# Fitting a nanobody to a GntR-type protein

An aspartate sits in a loop of the HTH gntR-type domain-containing protein from Burkholderiales, a negative charge flanked by glycine and alanine. The starting nanobody meets it with a lysine, a tyrosine and a leucine. None of the binders here has been made or tested, so all structures and binding effects are predictions.

Target sequence: MPPQPSQLFSIVPGSTDPIYRQLVDQVRRLVAGGQLAPGDALPSVREVALQLAVNPMTVSKAYGLLELEGLLERRRGIGMIVADRPAGRGGASAAGERLALLRPTLERAAREARELELDPDTVLSLFTTILKESP

Starting nanobody: EVQLVESGGGLVQAGESLRLSCAASGSISGINLMGWYRQPPGKQREGVAAIFSDGIPYYAESVKGRFAISKANAKNTVYLQMNSLRPEDTAVYYCKVIKGLTLYWGQGTQVTVSS

Numbering runs sequentially along each chain rather than following an antibody scheme, which makes that aspartate the target's D40. The binder's CDR3 lies along the target's N-terminal segment, while CDR2 reaches toward target I78 and I81. Each variant is built on the best design so far, the incumbent, and compared with it. Mutations always belong to the binder.

## 1. L101D

L101D, in CDR3, seems to hurt predicted binding. The original leucine nestles among target F9, P43, E47, V48, Q51 and L52, and its backbone hydrogen-bonds to that of target L8. With aspartate, no reliable complex emerges. The likely problem is burying a negative charge in a largely greasy patch, close to the acidic E47.

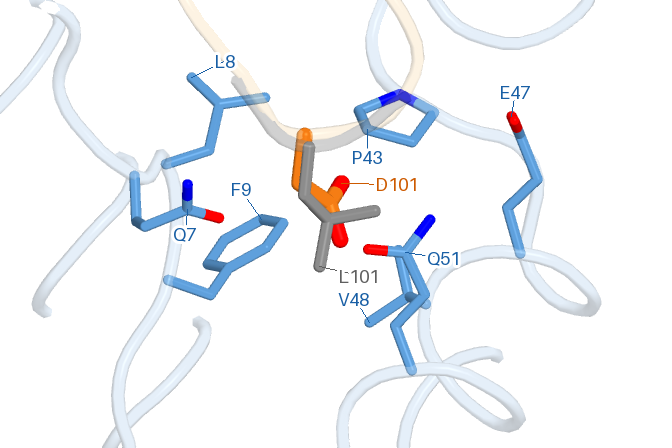
L101D laid onto the incumbent's pose, with the old side chain in gray, the new one in orange and target residues, including F9, E47 and V48, in blue. These views use one predicted model apiece and draw its polar contacts as dashes; the description keeps to bonds found in a majority of the models.

## 2. I98M/Y104T

The thing to know about I98M/Y104T is that it weakens the modelled interaction. In the incumbent's CDR3, I98 only grazes target L8, L36 and A41, while Y104 rests on target P5. The variant cannot be placed with confidence. Losing an aromatic ring against proline could be costly, but either mutation may be responsible.

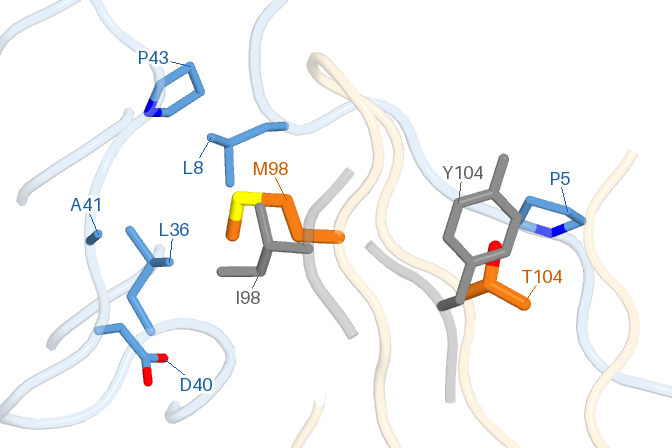
I98M/Y104T with target P5, L8, L36 and A41.

## 3. G100D/L101M

Against the incumbent, G100D/L101M is predicted to underperform. Binder G100 brushes target L8, P43, E47 and Q51, right beside the patch that holds L101. The new contacts are uncertain. Aspartate may be repelled by E47, and flexible methionine may fill the patch less neatly than leucine.

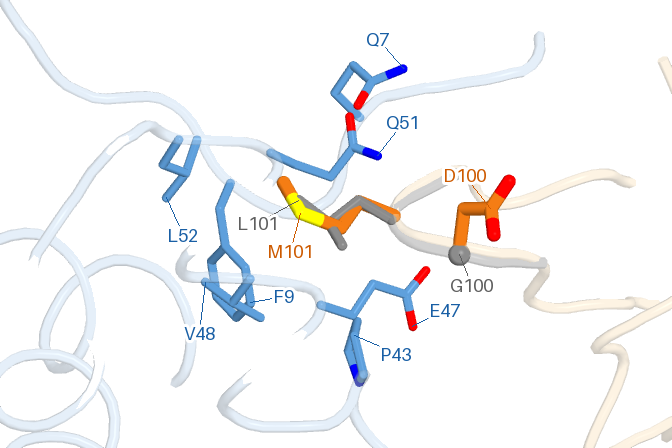
G100D/L101M with target F9, P43, E47 and Q51.

## 4. G100Y/Y104R

G100Y/Y104R appears to set predicted binding back. It puts a large ring where glycine scarcely meets the target, and replaces the tyrosine on target P5 with a charged chain. No dependable pose results. This is the second losing pair to remove binder Y104, which hints that its ring is useful without proving it.

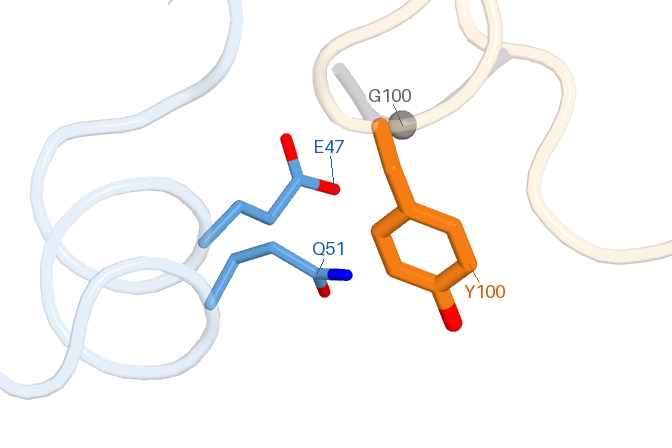
G100Y with target E47 and Q51.

## 5. G100P/L101Q

The main point about G100P/L101Q is that it is expected to weaken the interaction. How this variant would sit is unresolved. Proline restricts a backbone that glycine leaves flexible, and glutamine brings a polar amide to the position facing target F9, V48 and L52. Either could unsettle CDR3.

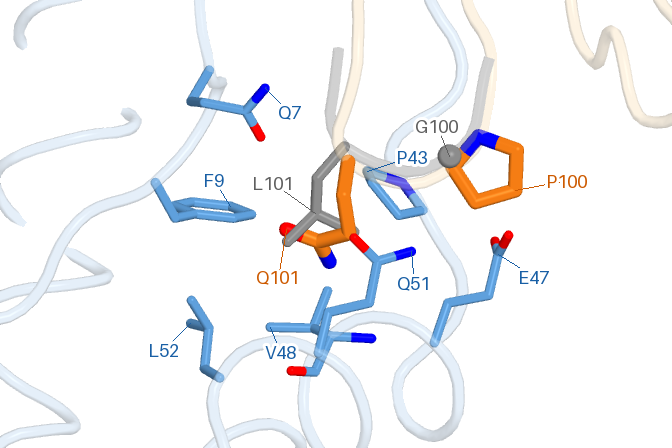
G100P/L101Q laid onto the incumbent's pose, with target F9, P43, V48 and L52.

## 6. L101M/L103Y

L101M/L103Y falls short of the incumbent in the predictions. Both leucines pair their backbones with the target, L101 with L8 and L103 with S6, and the L103 side chain also leans on target L8. Replacing both leaves no convincing complex. The replacements are still largely hydrophobic, so shape may matter here as well as greasiness.

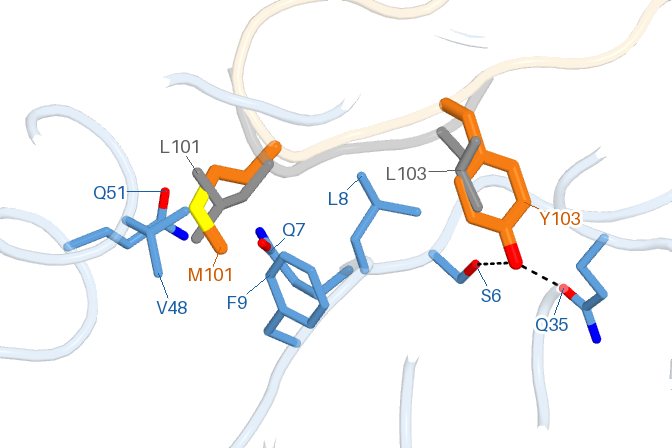
L101M/L103Y with target S6, L8, F9 and V48.

## 7. L101Y

L101Y looks harmful to predicted binding. The leucine's close fit against target F9, P43 and V48 gives way to an uncertain pose. Because this mutation stands alone, the loss belongs to position 101, where a long, rigid ring with a polar tip plausibly fits poorly. The starting design remains the incumbent.

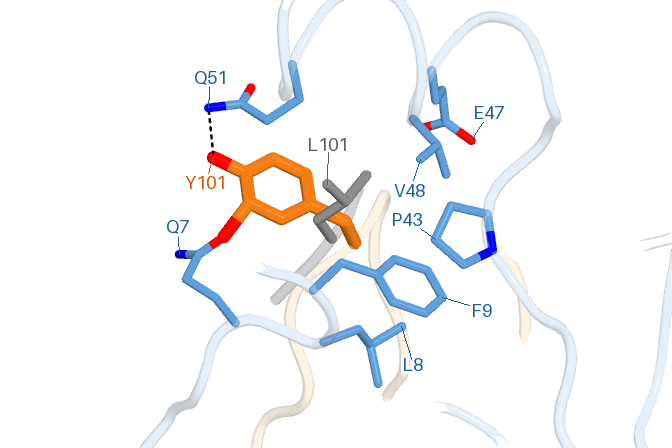
L101Y with target F9, P43, V48 and Q51.

## 8. F52L/L103I

The thing to know about F52L/L103I is that it strengthens the modelled interaction. In CDR2, F52 lies against target G39, A41, I78 and I81, whereas the smaller leucine keeps only I78. In CDR3, isoleucine preserves both the backbone bond to target S6 and the contact with L8.

Elsewhere, binder framework residue Y37 settles against target Q35 and gains hydrogen bonds to the backbones of Q35 and A37. Binder E61 is no longer near the like charge of target D84, and L101 comes off target E47. A subtle reseating of the nanobody may explain the gain, though neither mutation can claim it alone. Both carry forward.

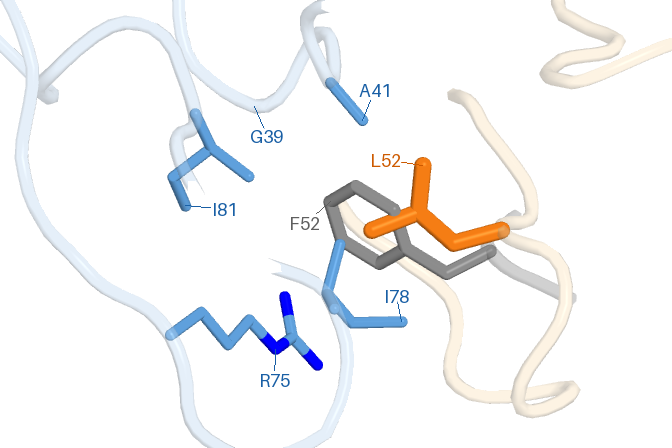
F52L with target G39, A41, R75, I78 and I81.

## 9. Y58W

Set against the new incumbent, Y58W is predicted to do worse. Either ring at this CDR2 position rests on target P38 and G39. With tryptophan, however, binder Y37 loses its packing and hydrogen bond with target Q35, even as I103 picks up a contact there. The bulkier ring may nudge the nanobody out of its better seating.

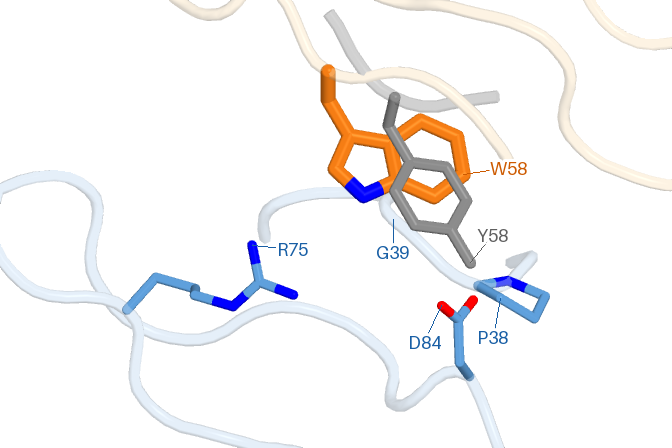
Y58W with target P38, G39, R75 and D84.

## 10. I56V

I56V seems not to matter for predicted binding. The CDR2 isoleucine lies against target R75, and valine, one carbon smaller, hardly reaches it. That contact apparently contributes little, and the incumbent keeps I56.

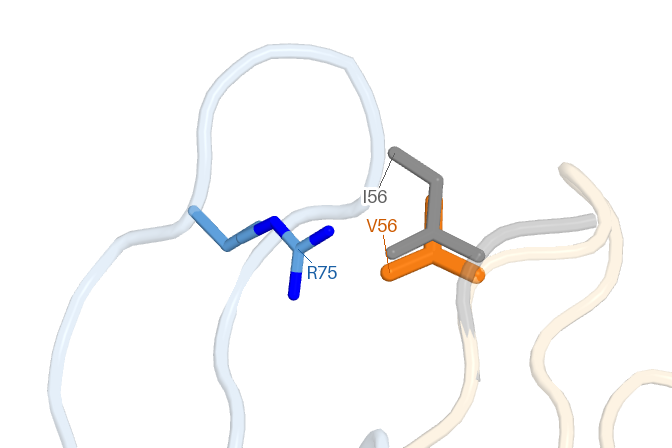
I56V with target R75.

## 11. L33A

What matters about L33A is that it greatly strengthens the computed interaction. The CDR1 leucine presses on target D40, while alanine only skims G39 and A41. Other binder residues now make new contacts: N32 with target I78, A50 with G39, and L52 with R75.

A reasonable reading is that leucine props the surfaces apart and crowds a charged group with hydrocarbon. Trimming it would let the neighbors close in, a reminder that a contact is not always a benefit. L33A joins the incumbent.

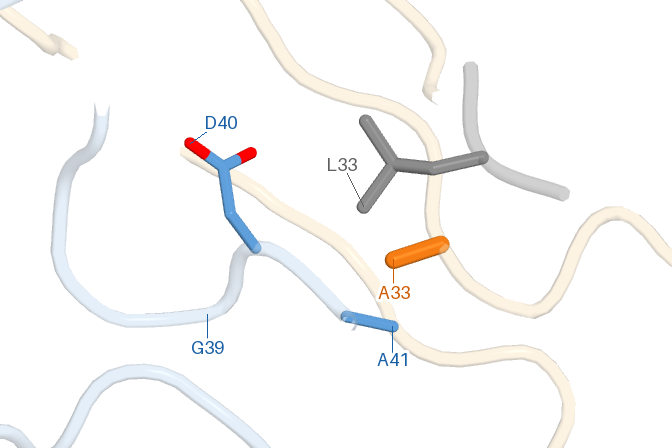
L33A with target G39, D40 and A41.

## 12. A33I/I103L

A33I/I103L is predicted to trail the incumbent by a wide margin. Isoleucine at 33 puts bulk back against target D40. Binder N32 and A50 lose their contacts with target I78 and G39, and Y37 loses its bond to the Q35 backbone. Position 103 keeps the same partners, so suspicion falls mainly on A33I, although the pair does not isolate it.

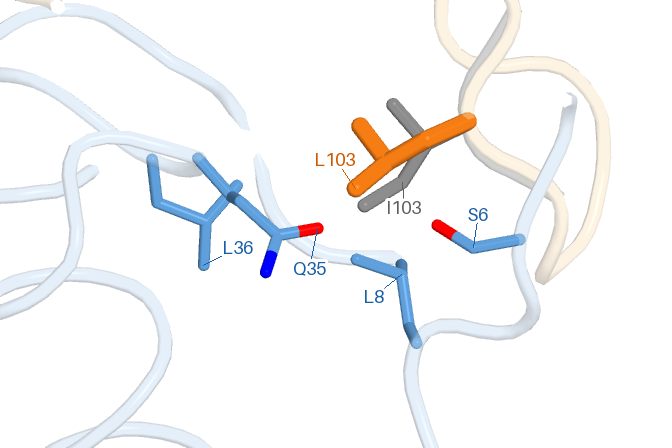
I103L with target S6, L8, Q35 and L36.

## 13. G100R

G100R appears to make little difference to predicted binding. Where glycine makes only glancing contact, arginine forms a salt bridge with target E47 and a hydrogen bond with Q51. Binder Q44 also gains contacts with target A32 and R98. These additions do not explain the flat result, though the cost of ordering and desolvating arginine may offset them. G100 stays.

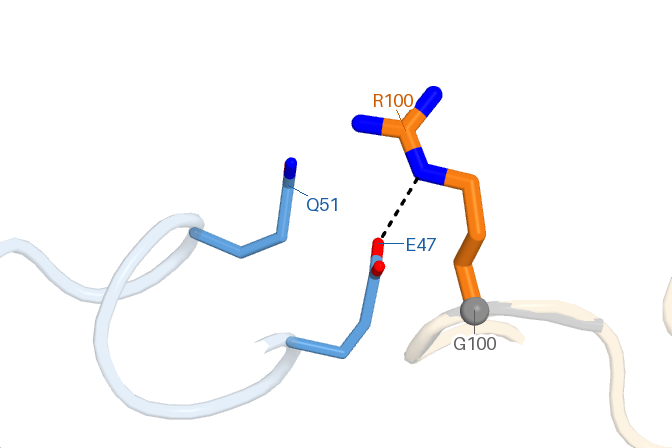
G100R with target E47 and Q51.

## 14. I56Y/K96L

The thing to know about I56Y/K96L is that it sharply weakens the modelled interaction. In the incumbent, K96 of CDR3 forms a salt bridge with target D40 and a hydrogen bond to the backbone of Q35. Leucine can make neither, and the variant has no trustworthy pose. Losing the lysine is the likelier cause, but a large tyrosine in place of I56, next to target R75, may contribute.

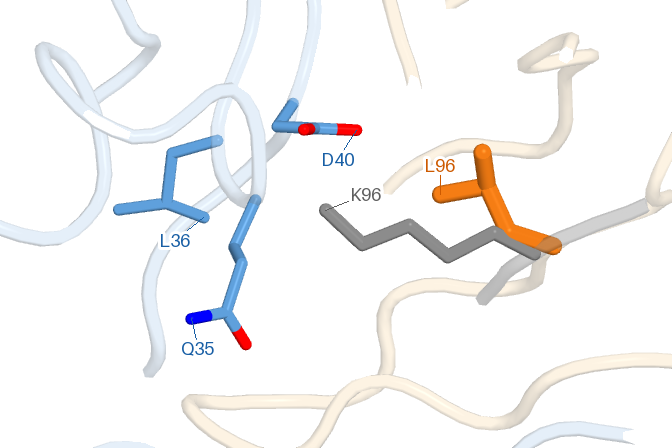
K96L laid onto the incumbent's pose, with target Q35, L36 and D40.

## 15. L101F/I103Q

Compared with the incumbent, L101F/I103Q is expected to underperform. Both backbone hydrogen bonds survive, and glutamine still lies against target L8. Phenylalanine keeps most of the leucine's partners but trades target P43 for Q7, while binder I98 comes up against D40. A poorer fit at 101 or a polar group beside L8 could account for the loss. Neither mutation is kept.

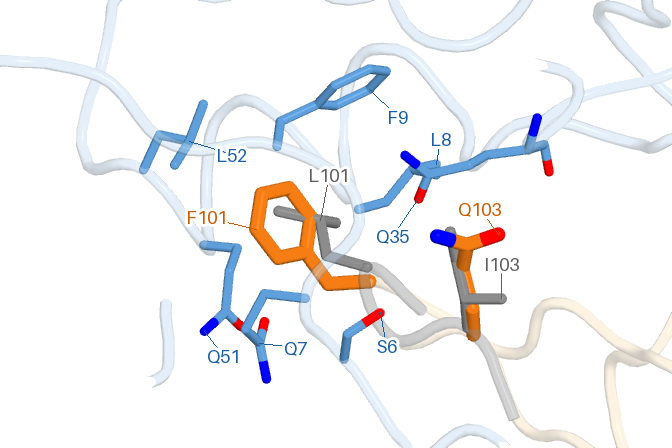
L101F/I103Q with target S6, Q7, L8, F9 and L52.

## What this target wants from a binder

The best design carries L33A/F52L/L103I and is predicted to bind far better than the starting nanobody, with a confidently modelled interface.

Final sequence: EVQLVESGGGLVQAGESLRLSCAASGSISGINAMGWYRQPPGKQREGVAAILSDGIPYYAESVKGRFAISKANAKNTVYLQMNSLRPEDTAVYYCKVIKGLTIYWGQGTQVTVSS

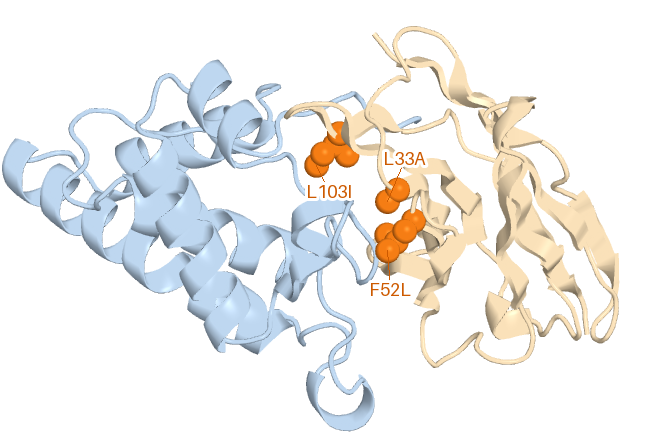
The whole final complex, with the target in pale blue, the binder in pale orange and the side chains of L33A, F52L and L103I as orange spheres.

Around target D40, the predictions favor polar partners and room to approach. Binder K96 supplies a salt bridge, and Y37 hydrogen-bonds to D40 and the nearby backbone. Position 33 does best small, as designs with leucine or isoleucine there fare much worse.

Along the target's N-terminal segment, they favor a CDR3 that pairs backbone to backbone and presents medium-sized aliphatic side chains. Binder L101 fills the patch formed by target F9, P43, V48, Q51 and L52, and every variant that replaces it loses ground. Binder I103 covers target L8, with Y104 resting on P5.

In CDR2, the favored design has leucine at 52, adopted together with I103, against target G39, R75, I78 and I81. Tyrosine is preferred to tryptophan at 58, over target P38 and G39. There is some latitude elsewhere, since valine at 56 and arginine at 100 are each about neutral.

Above all, the predictions argue against bulk at 33, acidic or aromatic side chains at 101 and, less certainly, giving up the lysine at 96.